The target was a DUF2846 domain-containing protein from Gammaproteobacteria.

Target sequence: MTPKHYSLILALTGLISSCALPPIPSPTDNTAIIKLYAQPGRSLMADKLDYNWVNDGRYFEVTEGEHRLSLIFQYDATETTGLFSNNSSNITCIITLNAHFEPNKIYTLEARPLINRSQLLLTHNNQTKVLDSSQVNSNCMPY

Starting nanobody, numbered sequentially along the chain: QVQLQESGGGLVQAGGSLRLSCAASGNTESITNMGWYRQAPGKEREFVAAIFGLRVIKYADSVKGRFTISRDNAKNTVYLQMNSLKPEDTAVYYCASEFGKYWGQGTQVTVSS

Structure prediction before any mutation:
């Protein structure tokens, strides 16, 4: 008569942390990956791809061709007017980008604030380009 | 073109709660942000709360901790749960989208002491 193992050990091994996010996918022959970056204290998140909500705000995954990307950019604007004054507003922008992407590539988008709008920088193969204002639209508000 | 329709306003005693709804219709796939503004008699319209995308939320300081904004993506609807209401919260509440490009007609909230 063989001793039975209790299922308690199996229940313990089933307690996997639910907080881990999946890794960002690698590009394929049919897709590119667009990673998002903002300087510390700022936030840049994916919002929509071609008018569809993006569930993972860390990146875009796109097919070859023209795409419309919508992003949410947050930063603190600080105004210093003297020794004792700091005036800070948390600014939230919606940035839209129309651009062409090639498959089998990793791109990095970085957002940076300008006066009353935002700019995007696109990096690929260690070459960075400031995207033209004809490709990028932004709307921002305090709070 | 987007249309916004508020509902859920009314009369409530101080300390009470109300839940406002804003349903969006029309070209809803173009929506990136929705929020709530309010205007009391004789005052300028002021920001209350907004949601950007799925999860980025902002509140006016006067309502933090009392009001909660949320969304139901399947219904294209945004909610404002208003708790611990004060007479100072009495206003017409307006839903807005796309940084104020689209506005609803407003719903009256009256908080009696």
């Amino acid at each position: 008569m063989t001793p039975k193992h209790y299922s308690l050990i199996l229940a313990l091994t089933g307690l996997i942390s639910s907080c881990a996010l999946p890794p960002i996918p690698s590009p394929t022959d049919n897709t590119a990956i667009i990673k998002l970056y903002a300087q510390p204290g700022r936030s840049l998140m994916a919002d929509k791809l071609d008018y569809n909500w993006v569930n993972d705000g860390r990146y875009f995954e796109v097919t070859e061709g023209e795409h419309r990307l919508s992003l949410i950019f947050q930063y603190d604007a600080t105004e210093t007017t003297g020794l004792f004054s700091n005036n800070s507003s948390n600014i939230t922008c919606i940035i839209t980008l129309n651009a062409h992407f090639e498959p089998n590539k990793i791109y990095t988008l970085e957002a940076r604030p300008l006066i009353n709008r935002s700019q995007l920088l696109l990096t690929h193969n260690n070459q960075t380009k400031v995207l033209d204002s004809s490709q990028v639209n932004s709307n921002c508000m305090p709070y | 073109q987007v249309q916004l329709q508020e509902s859920g306003g009314g009369l409530v005693q101080a300390g009470g709660s109300l839940r406002l709804s804003c349903a969006a219709s029309g070209n809803t796939e173009s929506i990136t942000n929705m929020g709530w503004y309010r205007q009391a008699p004789g005052k300028e319209r002021e920001f209350v709360a907004a949601i950007f995308g799925l999860r980025v939320i902002k509140y006016a300081d006067s309502v933090k901790g009392r009001f909660t904004i949320s969304r139901d993506n399947a219904k294209n609807t945004v909610y404002l749960q208003m708790n611990s209401l004060k007479p100072e919260d009495t206003a017409v509440y307006y839903c807005a989208s796309e940084f104020g490009k689209y506005w609803g007609q407003g719903t009256q909230v009256t908080v009696s002491s």

All structures and effects on binding described here were computed predictions, not laboratory measurements.

## Step 1: N33H+F52R

Grafting N33H+F52R onto the starting design, the first parent, greatly loosened its predicted grip. In the binder's CDR2, Phe52 had rested against target Ile72, Thr92, Ile94 and Met141, while Asn33 in CDR1 only grazed target Ile94. A charged arginine probably suited that largely nonpolar patch poorly, but the variant had no reliable pose, and neither swap could be blamed alone.

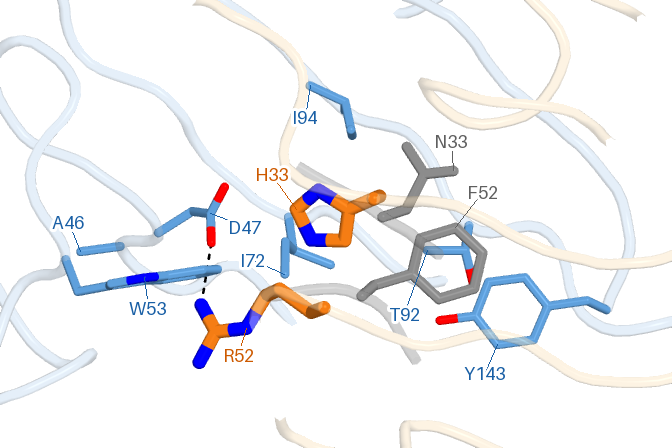
F52R and N33H near target Ile72, Thr92 and Ile94, with old side chains gray, new ones orange and target residues blue. These views use one predicted model apiece and draw its polar contacts as dashes; only those that persist from model to model count as bonds in the text.

## Step 2: G53A+K58R

The G53A+K58R variant was predicted to bind far less tightly than the parent. Binder Lys58 had hydrogen-bonded to target Asn90 and the Tyr143 backbone, and binder Gly53 had skimmed target Asp47, Trp53 and Ile72. No dependable pose emerged. Alanine may have crowded the loop, or arginine's broader tip may have disrupted those bonds.

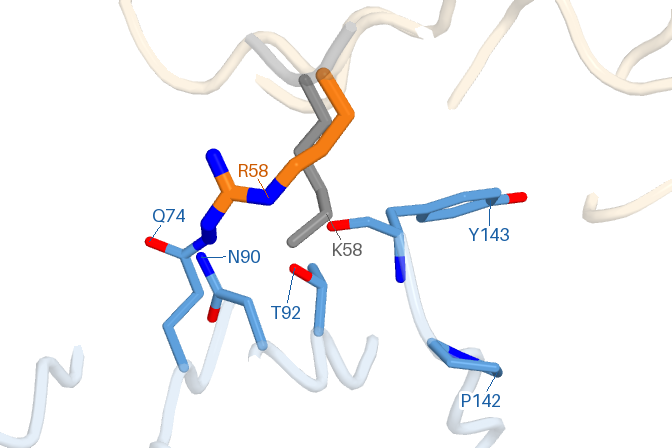
K58R beside target Asn90, Thr92 and Tyr143.

## Step 3: F99Y

When the binder took on F99Y, the result was a large predicted loss of binding. Its CDR3 residue Phe99 had nestled against target Ile94, Asn139, Cys140 and Met141, whereas the variant could not be placed with confidence. Tyrosine adds only a hydroxyl, so the site probably lacked either room or a hydrogen-bond partner for it.

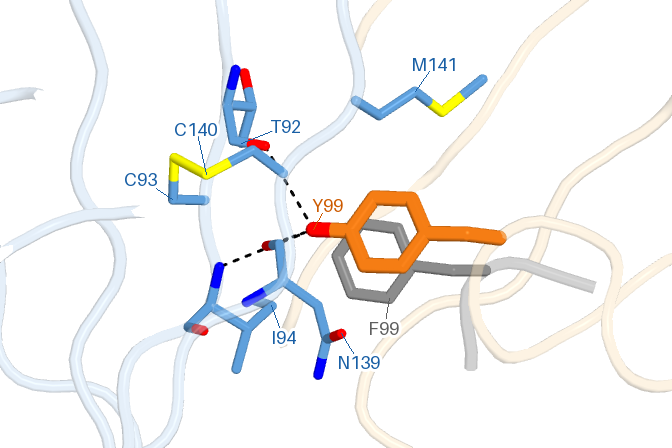
F99Y with target Ile94, Asn139, Cys140 and Met141.

## Step 4: F52Y+R55I

The computed change in binding for F52Y+R55I was a decrease. Binder Tyr52 kept target Ile72 and Thr92 and hydrogen-bonded to the Tyr143 backbone, but gave up Ile94 and Met141. Binder Ile55 still touched target Met45 but lost arginine's bond to the target Asn55 backbone, which a hydrocarbon side chain cannot make. Either loss could have mattered.

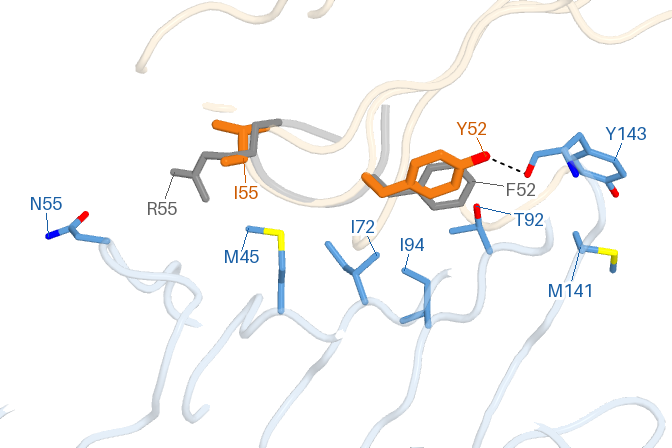
F52Y and R55I among target Met45, Asn55, Ile72 and Tyr143.

## Step 5: E29T

The predicted affinity of E29T came out about even with the parent's, and the swap was not kept. Binder Thr29 lost glutamate's packing against target Tyr51 but retained the backbone hydrogen bond to Lys48. That suggested the main chain mattered more here than the side chain.

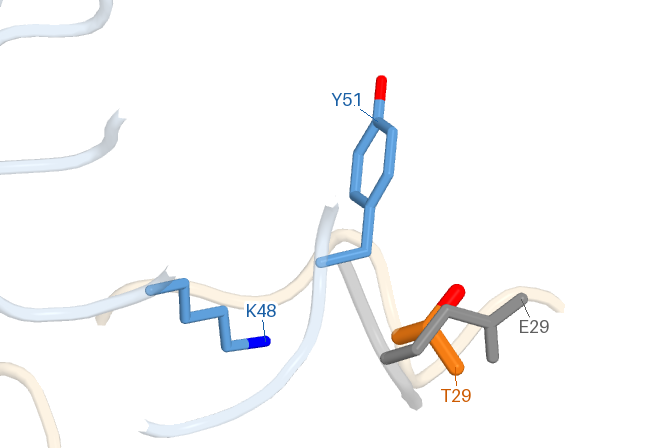
E29T next to target Lys48 and Tyr51.

## Step 6: F52T+L54Y

Modelled binding by F52T+L54Y trailed far behind the parent's. Binder Thr52 still reached target Ile72, Thr92 and Ile94, but not Met141, and binder Tyr54 merely brushed target Trp53, where leucine had packed. The bond from binder Arg55 to target Asn55 also disappeared. Thinner hydrophobic coverage at either swapped position was a plausible cause.

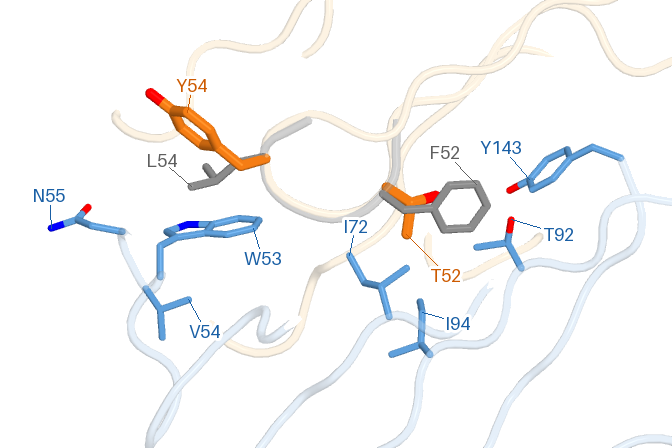
F52T and L54Y near target Trp53, Ile72, Thr92 and Ile94.

## Step 7: T32S+G100K

Adding T32S+G100K improved the parent's predicted grip, and this variant became the new parent. Binder Ser32 kept threonine's contact with target Ile94 and gained a hydrogen bond to Asp47, perhaps because the hydroxyl could turn more freely without the neighbouring methyl. Binder Lys100 just reached target Tyr143, where glycine had made no lasting contact. The new bond was an appealing explanation, though neither swap was tried alone.

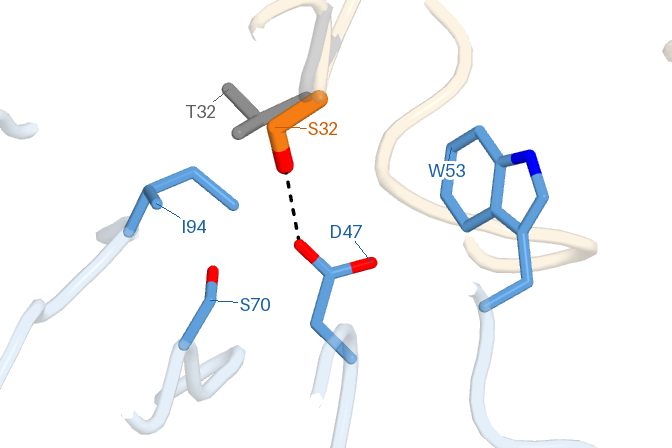
T32S with target Asp47 and Ile94.

## Step 8: S30V

Taken alone, S30V was expected to bind much less tightly than the parent. Binder Ser30 had lightly touched target Lys48 and Tyr51, and valine grazed only Lys48. Farther away, binder Lys58 lost its bond to target Asn90, and binder Phe99 lost target Cys140. The branched side chain may have reshaped CDR1 and shifted the whole binder.

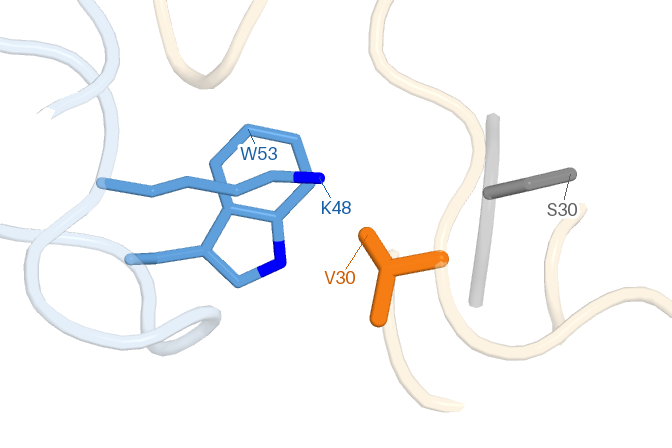
S30V near target Lys48 and Trp53, with the old binder laid onto the new pose.

## Step 9: I57P

Giving the binder I57P resulted in a predicted loss of binding. Neither isoleucine nor proline made a stable target contact, so the contacts did not explain it. Proline restricts the backbone and removes an amide hydrogen, which might have strained this stretch of CDR2.

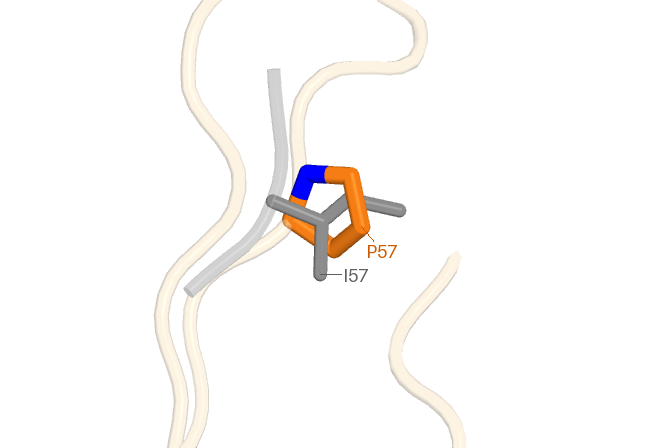
I57P, with the old binder laid onto the new pose and no target residue near enough to draw.

## Step 10: F52N+L54I

For F52N+L54I, the computed change in binding was a steep decrease. Binder Phe52 had covered the target patch around Ile72, and binder Leu54 had leaned on target Trp53. The variant found no convincing pose. Small, polar asparagine was probably a poor substitute for the ring, although isoleucine's different branching could also have hurt.

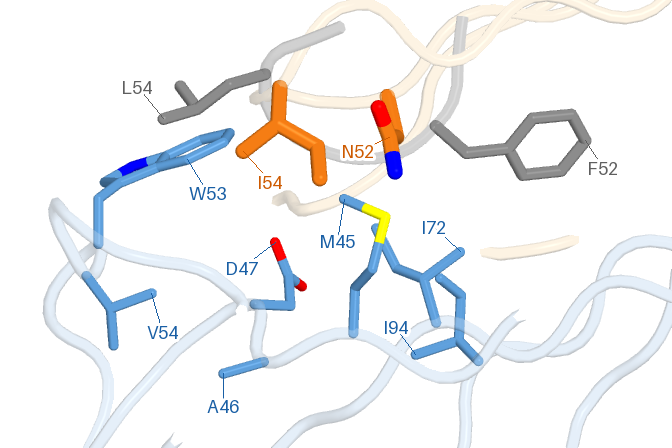
F52N and L54I beside target Trp53, Ile72 and Ile94.

## Step 11: S30G

Set against the parent, S30G came out roughly level in predicted affinity and was not carried forward. Binder Gly30 skimmed target Lys48 and Tyr51 just as serine had. The hydroxyl therefore looked dispensable, and valine's earlier trouble more likely came from its bulk or branching.

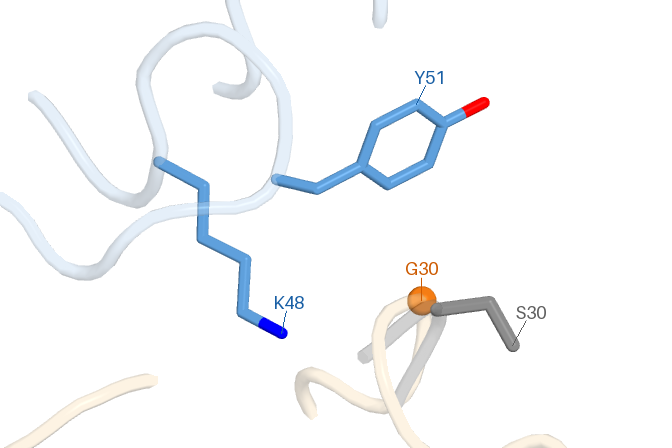
S30G alongside target Lys48 and Tyr51.

## Step 12: E29V+A50W

Predicted binding by E29V+A50W fell short of the parent's. Binder Val29 preserved both the backbone bond to target Lys48 and the packing against Tyr51, while binder Trp50 reached target Met141, which alanine had not. These contacts left the decline unexplained, but they showed that an added contact need not help.

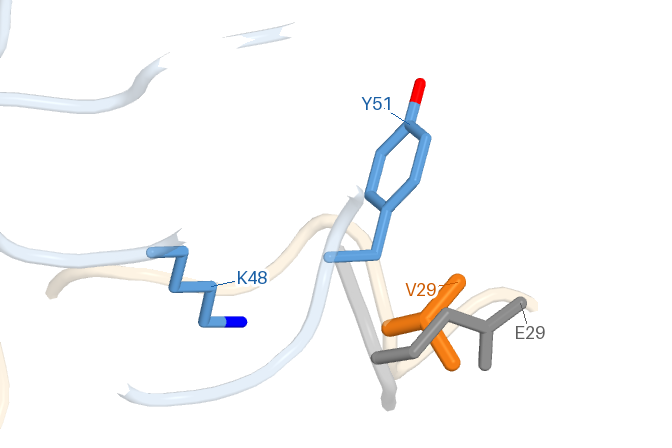
E29V with target Lys48 and Tyr51.

## Step 13: F52Y

Grafting F52Y alone onto the parent tightened its modelled grip, and the swap was kept. Binder Tyr52 held target Ile72 and Thr92 while losing Ile94 and Met141. Meanwhile, binder framework residue Tyr37 settled against target Tyr143, and binder Lys58 gained hydrogen bonds to target Thr92 and the Pro142 backbone, so the benefit may have been indirect. This cast suspicion on R55I in step 4, although the parent had also changed since then.

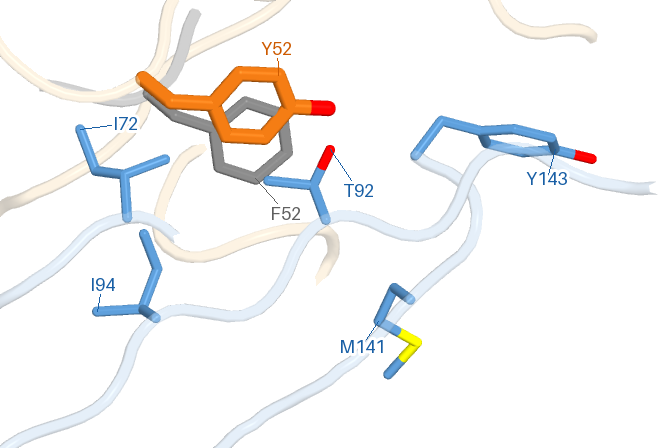
F52Y among target Ile72, Thr92, Ile94, Met141 and Tyr143.

## Step 14: S32N

On its own, S32N was predicted to bind far more weakly than the parent. Binder Asn32 kept serine's bond to target Asp47 and its contact with Ile94, so the local contacts offered no explanation. However, binder Tyr37 and Phe99 both came away from target Tyr143, hinting that the larger amide had nudged the binder out of position.

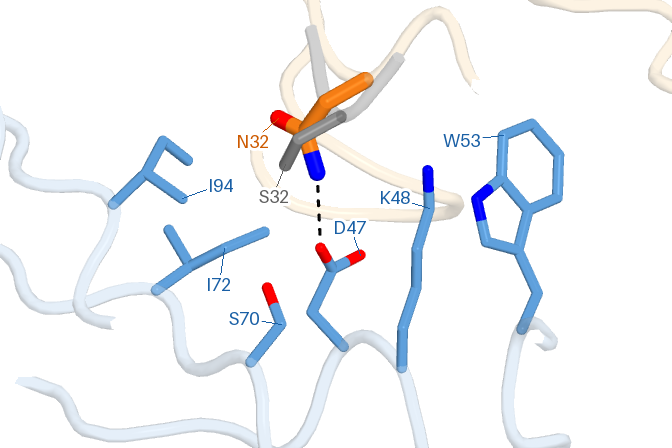
S32N near target Asp47, Trp53 and Ile94.

## Step 15: E29R+G53I

With E29R+G53I, the binder suffered a large predicted loss of binding. Its Glu29 had bonded through the backbone to target Lys48, and its Gly53 had lain close to target Asp47, Trp53 and Ile72. The variant's pose was too uncertain to read. Crowding at binder position 53 would fit both this result and step 2, but the charge reversal at 29 could not be excluded.

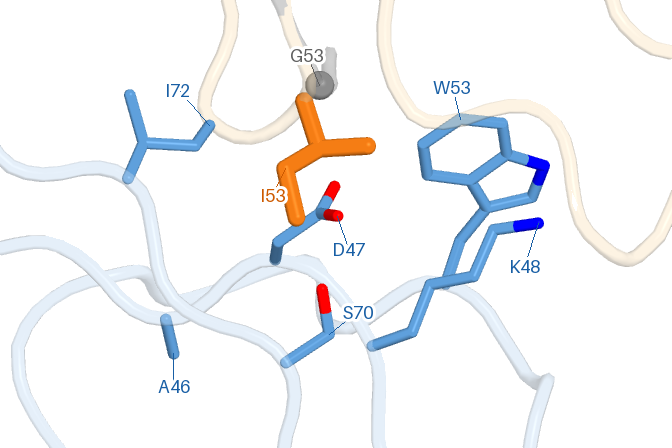
G53I near target Asp47, Trp53 and Ile72, with the variant laid onto the earlier design's pose.

## Step 16: N33L+V56I

The computed change in binding for N33L+V56I was an increase, making it the new parent. Binder Leu33 packed against target Met141, whereas asparagine had only grazed Ile94. Binder Ile56 kept valine's contact with target Ile72 and added Met45, and binder Tyr52 picked up target Ile94 and Met141. Together, the swaps seemed to cover the nonpolar surface more fully, outweighing the loss of bonds from binder Lys58 to the target backbone.

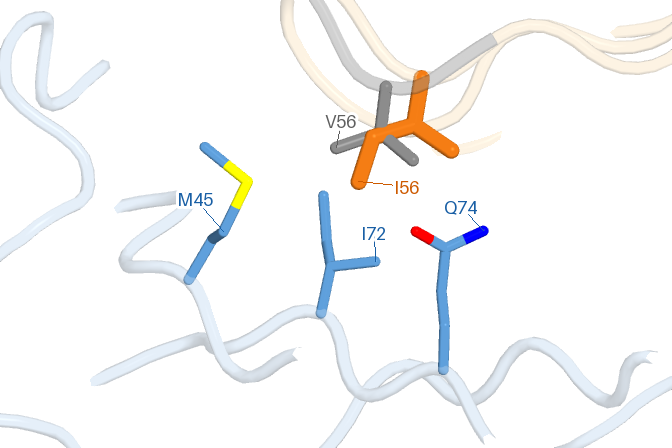
V56I with target Met45, Ile72 and Gln74.

## Step 17: T28Q

The predicted affinity of T28Q came out far behind the parent's. Binder Thr28 had only brushed target Lys48, and glutamine made no persistent contact. Yet binder Glu29 and Ile31 both lost their backbone bonds to Lys48, with binder Ser30 forming one instead. Threonine may have been holding CDR1 in the shape those bonds required.

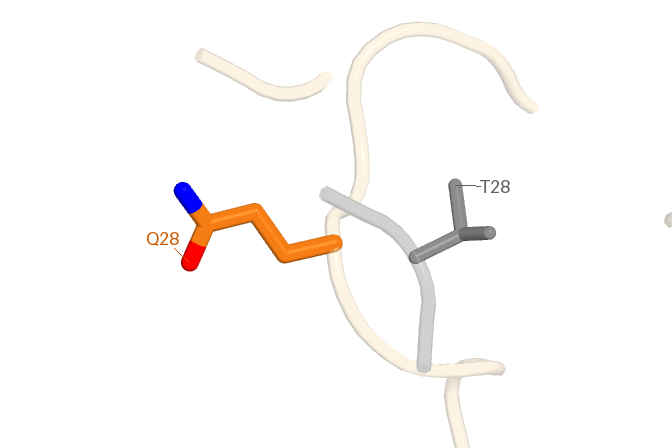
T28Q, with no target residue close enough to draw.

## The resulting design

The best design was the one from step 16, carrying T32S+N33L+F52Y+V56I+G100K. It was predicted to bind far better than the start, with a confidently modelled interface.

Final sequence: QVQLQESGGGLVQAGGSLRLSCAASGNTESISLMGWYRQAPGKEREFVAAIYGLRIIKYADSVKGRFTISRDNAKNTVYLQMNSLKPEDTAVYYCASEFKKYWGQGTQVTVSS

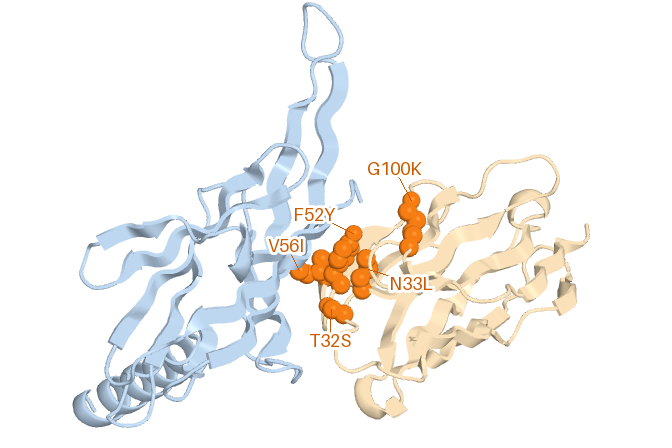
The whole final complex, with the target pale blue, the binder pale orange and side chains that differ from the start as orange spheres.

The predictions favored nonpolar coverage of the target's strands around Met45, Ile72, Ile94 and Met141. On the binder, that meant an aromatic ring at 52, preferably tyrosine in this background, phenylalanine at 99, and the pairing of Leu33 with Ile56. Around this core, binder Leu54 and Arg71 met target Trp53, while binder Tyr37 and Phe47 met target Tyr143.

They also favored a rim of hydrogen bonds: a small serine at binder position 32 for target Asp47, the long donors Arg55 and Lys58 on the binder for the target's Asn55 backbone and Asn90, and the CDR1 backbone for target Lys48.

The single binder swaps they disfavored were tyrosine at 99, proline at 57, and the larger Gln28, Val30 and Asn32. Losing the ring at 52 or enlarging Gly53 also looked worth avoiding, though that evidence came only from paired swaps.